Biochemist: The target is a phospholipase C/D domain-containing protein from Tissierellales.

Target sequence: MASWMVHFRIADIIMDYIPNVDMEQFIVGNIAPDCGEPNEDWSDFTPSPKITHWNDTGKKQDIDYEKFFDTYIRDNEEKGKLSFYIGYYIHLITDVLWMKMILSSTKEKFKEAFLNDKNFIWTVKEDWYNLDHLFLKNNPDFRTFRIFDKIKAFPNVYLDYYSDTAIEKQIKYISDFYNNFTGNLDGEYRYLNESQMNDYVKEGSEYILEHLKEKRIIE

Starting minibinder sequence: GIKAHPKILATDDKGNQRVKVHLTQSTGEKLVGVMNLLLIKTDAGDYYVKEKQLVPKEPWDDPDDDDN

Computed backbone of the complex, before any changes:
């Protein structure tokens, strides 16, 4: 799955095209699929990722963002909530694109490492999250994250499968995650580099903008 | 319910340490986080954390469910 900063970077580009957007709703909606609450030992999340990512099969490529659109966006009767649902929709598409454009290529290129170490994805994710921290270091005033990390209360009036406080708890967790980083960014980026990440954000946002035009969400 | 499994990856000539910590659920079977640390040895012989990187668990990080 794409990291939280990748979602913020794509959302930031798309946000300027959405007419009358509620920026806080849109940004929070764009992270909302990742707001499942972990249990005490982090072995499970409630609701499960199958529910939050609209995925009946459990295969990451089977995220049904079209069903999400049909349920919350196409015939939306509550225009004051629409920015949240558009953000959510974009997150689901972003994750499908990440699977297709980044994760599949990485799994093929490093297939022996994945076969020999069932925890190898954690090594790959070190580069992913380091690129997030590198982006914030180079862009300390990044608009979308600075809006996000100032949100203190966000009651869930949007989705029946989240508790009232699930979203605001995750806002705090993600905000603290990026704001508390003190690691080294000067190491080698073996499994994804800045150029590849920038290409993904550019190509992904262009695809999503064309898709949103086809759906009549933007002009 | 989370257990930490530190491994020292390197020690410099001042005694500073690079440490990788695997965080597991209480059974120790599945990773729920990875933490990379730089520990600085003080003159008193104690350590403080100068660098910290968390690689968090996301809901989709169960390798049994998403390897395909």
């Amino acid at each position: 799955m794409a990291s939280w900063m990748v979602h913020f970077r794509i959302a930031d580009i798309i946000m300027d095209y959405i007419p009358n957007v509620d920026m806080e709703q849109f940004i929070v909606g764009n992270i909302a699929p990742d707001c499942g609450e972990p249990n005490e030992d982090w072995s499970d999340f409630t609701p499960s990722p199958k529910i939050t990512h609209w995925n009946d099969t459990g295969k990451k490529q089977d995220i049904d963002y079209e069903k999400f659109f049909d349920t919350y966006i196409r015939d939306n009767e509550e225009k004051g909530k629409l920015s949240f649902y558009i953000g959510y929709y974009i997150h689901l598409i972003t994750d499908v694109l990440w699977m297709k454009m980044i994760l599949s290529s990485t799994k093929e290129k490093f297939k022996e490492a994945f076969l020999n170490d069932k925890n190898f994805i954690w090594t790959v994710k070190e580069d992913w999250y380091n690129l997030d921290h590198l982006f914030l270091k180079n862009n300390p005033d990044f608009r979308t994250f600075r809006i996000f990390d100032k949100i203190k209360a966000f009651p869930n009036v949007y989705l029946d499968y989240y508790s009232d406080t699930a979203i605001e708890k995750q806002i705090k967790y993600i905000s603290d995650f990026y704001n508390n980083f003190t690691g080294n960014l000067d190491g080698e980026y073996r499994y994804l580099n800045e150029s590849q990440m920038n290409d993904y954000v550019k190509e992904g946002s262009e695809y999503i903008l064309e898709h949103l035009k086809e759906k009549r969400i933007i002009e | 319910g989370i257990k930490a499994h530190p491994k020292i990856l390197a020690t410099d000539d001042k005694g500073n340490q690079r440490v990788k910590v695997h965080l597991t659920q209480s059974t120790g079977e599945k990773l729920v986080g990875v933490m990379n640390l730089l520990l600085i040895k003080t003159d008193a012989g104690d350590y403080y954390v100068k660098e910290k990187q968390l690689v968090p668990k996301e809901p989709w990080d169960d390798p049994d469910d998403d390897d395909n």

Structural biologist: Every structure and binding outcome here is computed, and none is measured.

Biochemist: The first step is P59->F. This binder loop proline rests against the target's F45 and P49. What happens?

Structural biologist: The variant is a far poorer predicted binder, so the starting design stays as the baseline. No reliable placement on the target emerges. Phenylalanine may be too bulky here, or the loop may need proline's rigidity.

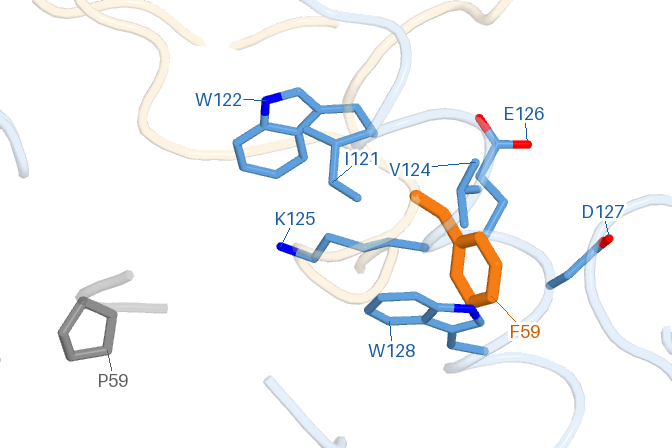
P59->F laid onto the earlier pose, with the old side chain gray, the new one orange and target residues, including W122, K125 and W128, blue. Dashes in these pictures mark polar contacts in a single prediction; only those that persist from model to model count as bonds in the text.

Biochemist: What about I2->V, in the binder's first strand? The isoleucine lies against target D41 and W42.

Structural biologist: Predicted binding is about the same, and the baseline stands. The shorter valine keeps D41 but loses W42, so that contact seems dispensable.

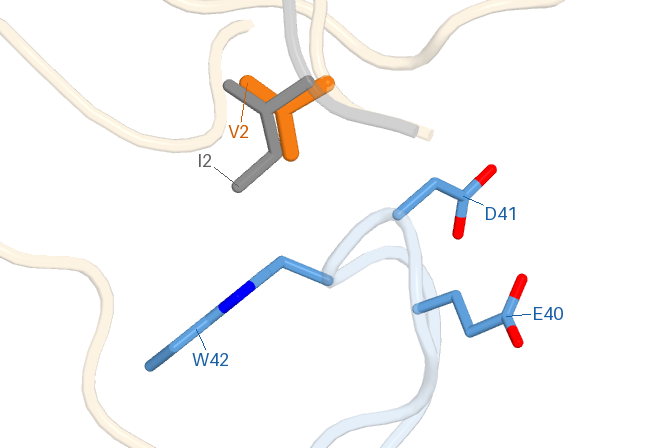
I2->V beside target E40, D41 and W42.

Biochemist: Next is W60->Y in the binder's loop, where tryptophan touches target M1, P49, H53, N55 and K60.

Structural biologist: That is a better predicted binder, and it becomes the baseline. Tyrosine keeps those neighbours, reaches target I63, and hydrogen-bonds to N55 and the backbone of K60. Binder D62 also settles against target L103 and I121. A smaller ring with a hydroxyl probably suits this partly polar pocket.

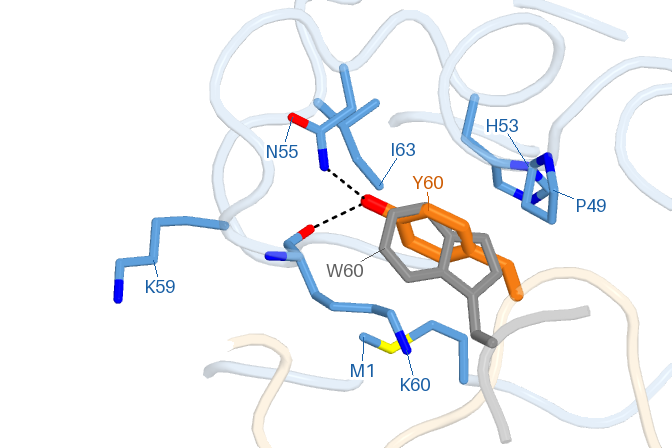
W60->Y among target M1, P49, H53, N55, K60 and I63.

Biochemist: And E51->L, in the binder's fourth strand? The glutamate only grazes target T182, G183 and N184.

Structural biologist: It gives a far poorer predicted binder and is dropped. Leucine makes a backbone hydrogen bond to target T182, while binder K52 rearranges its bonding there and binder D62 leaves target L103. An exposed strand edge may prefer a polar residue, but the contacts don't explain so large a fall.

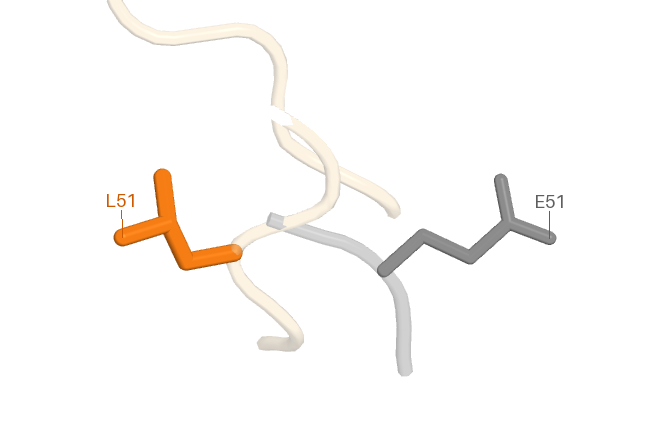
E51->L with the old binder laid onto the new pose and no target residue close enough to draw.

Biochemist: Binder K57, in the loop, leans on target F45. How does K57->R fare?

Structural biologist: It is neither a better nor a poorer predicted binder, so lysine stays. Arginine keeps F45 and hydrogen-bonds to the backbone of target W42 and S43. Binder D62 loses target L103 and I121, which may offset that gain.

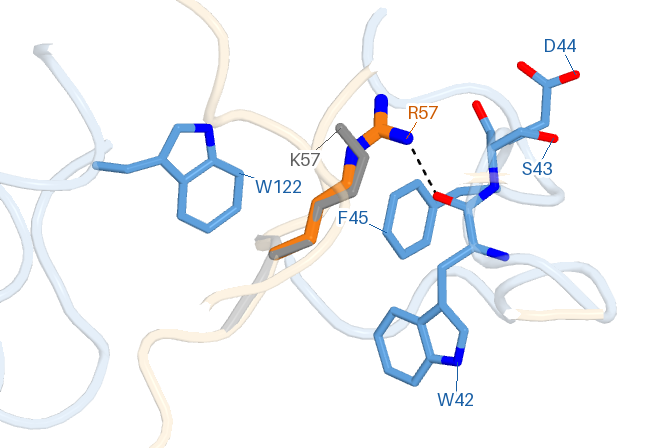
K57->R near target W42, S43, F45 and W122.

Biochemist: Then comes V55->Y in the fourth strand. The binder's valine nestles against target W122, K125 and E126.

Structural biologist: This one is a poorer predicted binder, and we keep valine. Tyrosine trades W122 and K125 for target Y129 and N130, hydrogen-bonding to the latter. Binder K52 loses its backbone bond with target G183, and binder L54 leaves target F177. The large ring probably pushes the strand out of place.

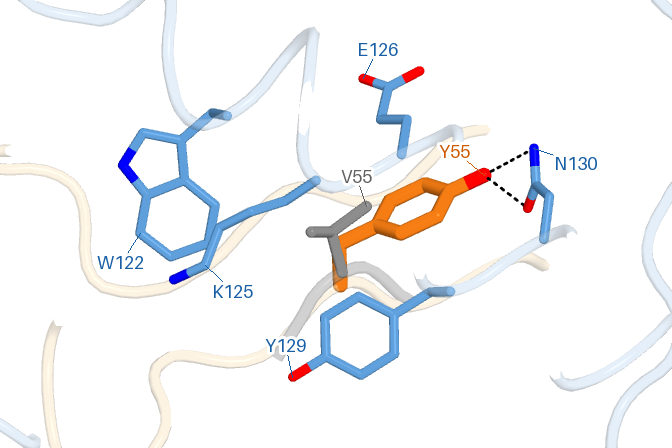
V55->Y with target W122, K125, E126, Y129 and N130.

Biochemist: What does G1->Y do? The binder's first residue just brushes target E40 and D41.

Structural biologist: Predicted binding hardly moves, and the swap is left out. Tyrosine makes equally faint contact, apparently finding nowhere to bury its ring.

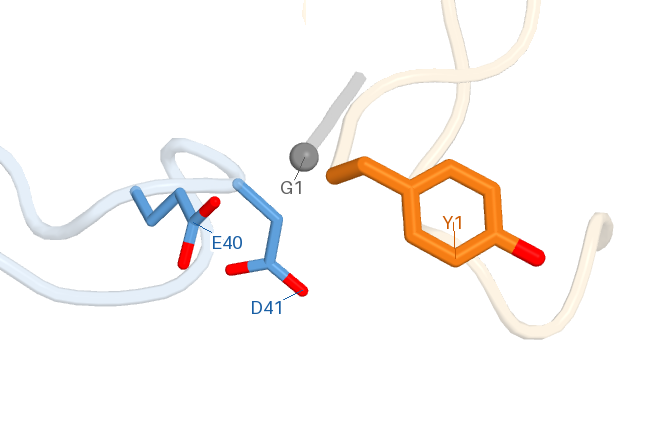
G1->Y near target E40 and D41.

Biochemist: Back in the fourth strand, binder L54 sits against target F177. What about L54->N?

Structural biologist: The result is a comparable predicted binder, so the baseline holds. Asparagine scarcely reaches F177, which suggests this hydrophobic contact contributes little.

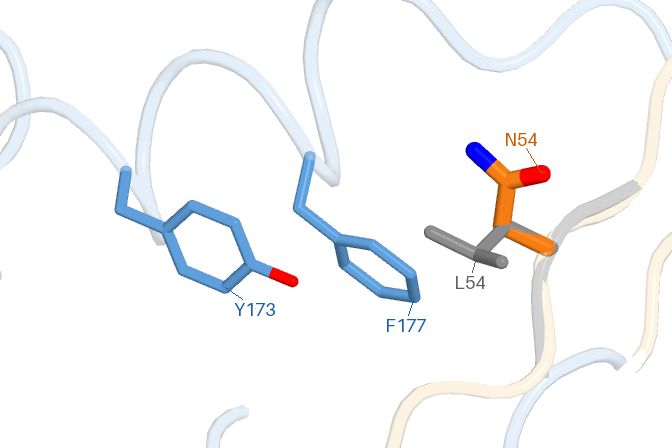
L54->N beside target Y173 and F177.

Biochemist: And K50->L on the same binder strand, where lysine skims target T182?

Structural biologist: There is no real change in predicted binding, and lysine remains. Leucine also only skims T182, so the position is probably too peripheral for its charge to matter.

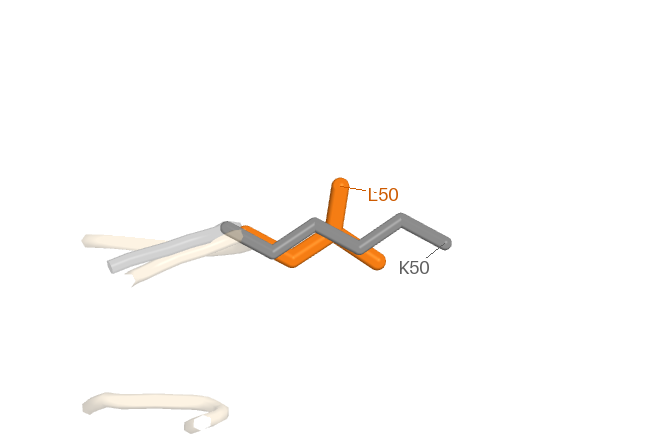
K50->L, with no target residue near enough to be drawn.

Biochemist: The next step is L31->I, in a binder loop that touches target N119 and W122.

Structural biologist: As a predicted binder it matches the baseline, which we keep. Isoleucine touches the same residues, so shifting the branch point seems to make little difference.

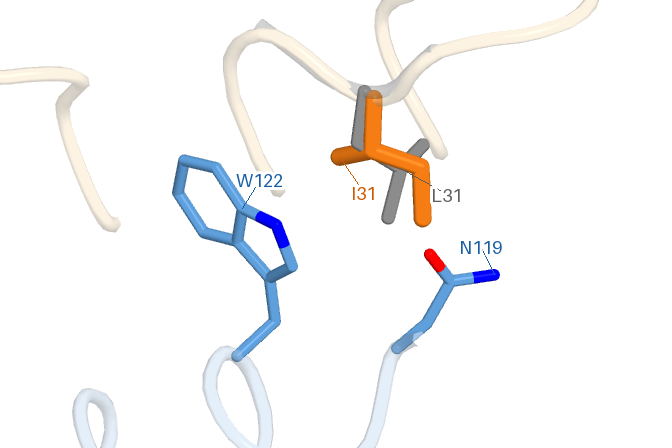
L31->I against target N119 and W122.

Biochemist: In the binder's acidic tail, P63 lightly contacts target K60 and K107. What comes of P63->S?

Structural biologist: A better predicted binder, and the baseline now carries W60->Y/P63->S. Serine lies against target W122, as does binder K57, and binder D62 forms a salt bridge with target K60. Some hydrogen bonds go, including the one from binder Y60 to the target K60 backbone. Replacing proline with a small, flexible residue plausibly lets the tail settle more favorably.

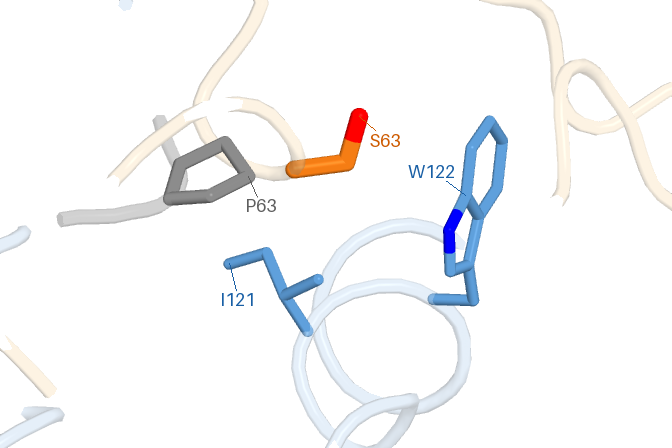
P63->S near target I121 and W122, with the old binder laid onto the new pose.

Biochemist: Binder K52, in the fourth strand, hydrogen-bonds through its backbone to target T182 and G183. How about K52->T?

Structural biologist: Predicted binding stays level, and the swap isn't adopted. Threonine keeps the same bonds, as one would expect when the main chain does the work.

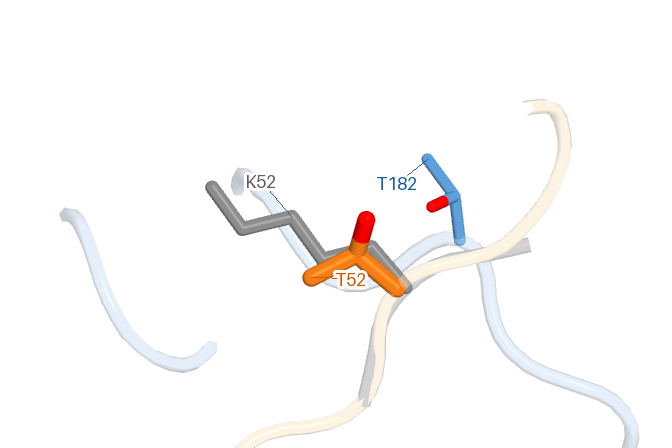
K52->T beside target T182.

Biochemist: What about L31->M, again at the binder leucine touching target N119 and W122?

Structural biologist: It is much the same as a predicted binder, so leucine stays. Methionine keeps both contacts. This surface seems to accept several medium-sized hydrophobic side chains.

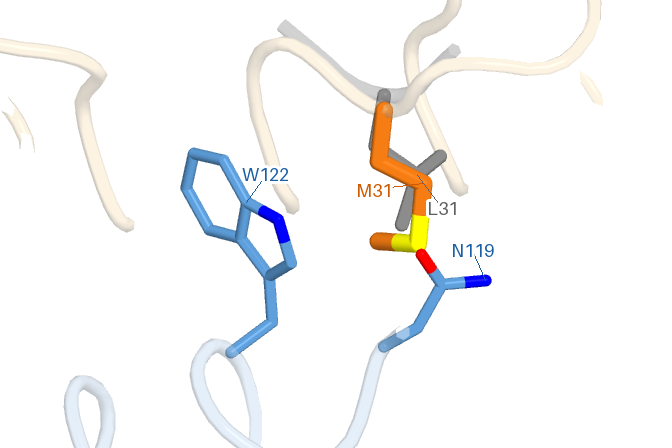
L31->M against target N119 and W122.

Biochemist: And L54->M, at the binder leucine resting on target F177?

Structural biologist: The prediction is essentially unchanged, and so is the baseline. Methionine maintains the F177 contact. Since asparagine is tolerated too, this position appears undemanding.

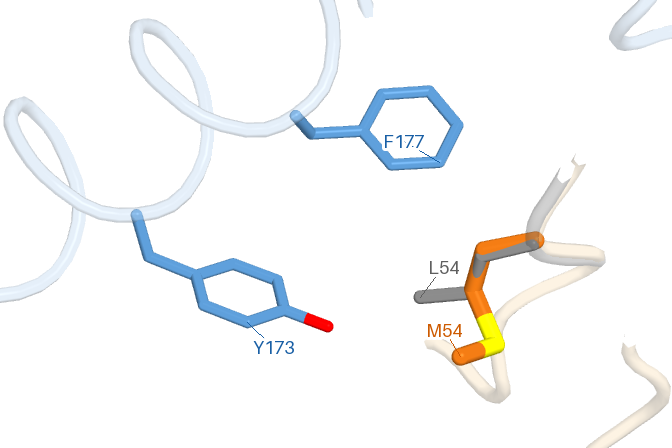
L54->M with target Y173 and F177.

Biochemist: Now S63->Y, where the binder's serine lies against target W122.

Structural biologist: Here we get a poorer predicted binder, so serine is retained. Tyrosine lands elsewhere, on target P49, K50 and G58. Binder D62 loses its hold on target M1 and I121, and binder D65 loses its salt bridge to target K107. The bulky ring likely reroutes the tail.

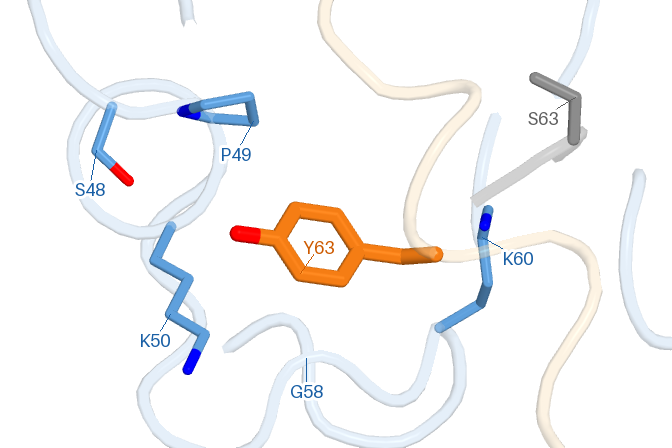
S63->Y near target P49, K50, G58 and K60, with the old binder laid onto the new pose.

Biochemist: Next door is D62->N. The binder's aspartate salt-bridges to target K60, hydrogen-bonds to the M1 backbone, and touches L103 and I121.

Structural biologist: It is an equivalent predicted binder, and aspartate stays. Asparagine keeps M1, L103 and I121 and adds target W128, while the salt bridges from binder positions 62 and 65 disappear. Extra packing may compensate, or those charge pairs may be worth little.

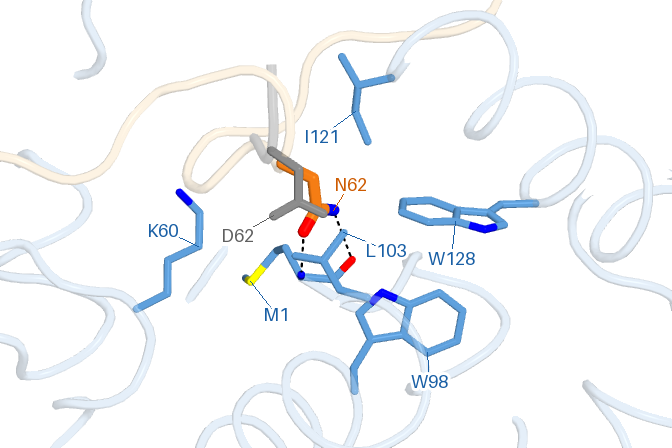
D62->N among target M1, K60, L103, I121 and W128.

Biochemist: Which design comes out best overall?

Structural biologist: The one carrying W60->Y/P63->S. It is a far better predicted binder than the start, with a confidently modelled interface.

Final sequence: GIKAHPKILATDDKGNQRVKVHLTQSTGEKLVGVMNLLLIKTDAGDYYVKEKQLVPKEPYDDSDDDDN

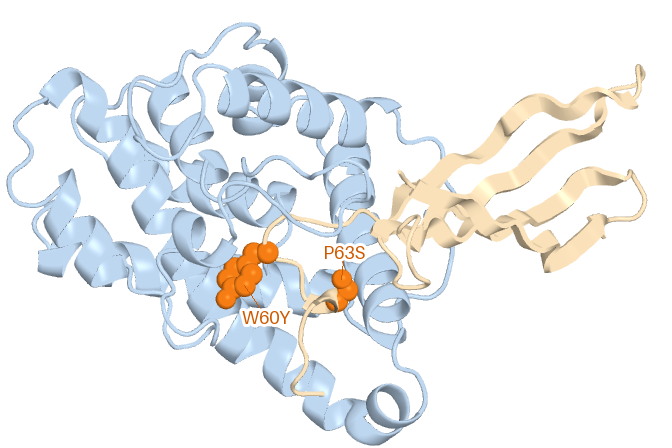
The final complex, with the target pale blue, the binder pale orange and the side chains changed by W60->Y/P63->S as orange spheres.

Biochemist: So what does this target want from a binder?

Structural biologist: The predictions favor an interface carried by the binder's fourth strand and the loop after it. Position 52 bonds through its backbone to target T182 and G183, with either lysine or threonine. Position 55 suits a compact hydrophobic residue against target W122, K125, E126 and Y129. Binder P56 rests on target W4, Y129 and F177, though no step tests it.

Further along, they favor proline at binder 59 beside target F45, and at 60 a tyrosine that can both pack on target P49 and H53 and hydrogen-bond to N55. Binder 63 does best with a small serine against target W122. The acidic tail pairs with target lysines, although the charge at 62 appears optional.

Binder positions 1, 2, 31, 50, 54 and 57 tolerate the swaps tried without a predicted gain. What to avoid is a bulky aromatic at binder 55, 59 or 63, and leucine in place of the glutamate at 51.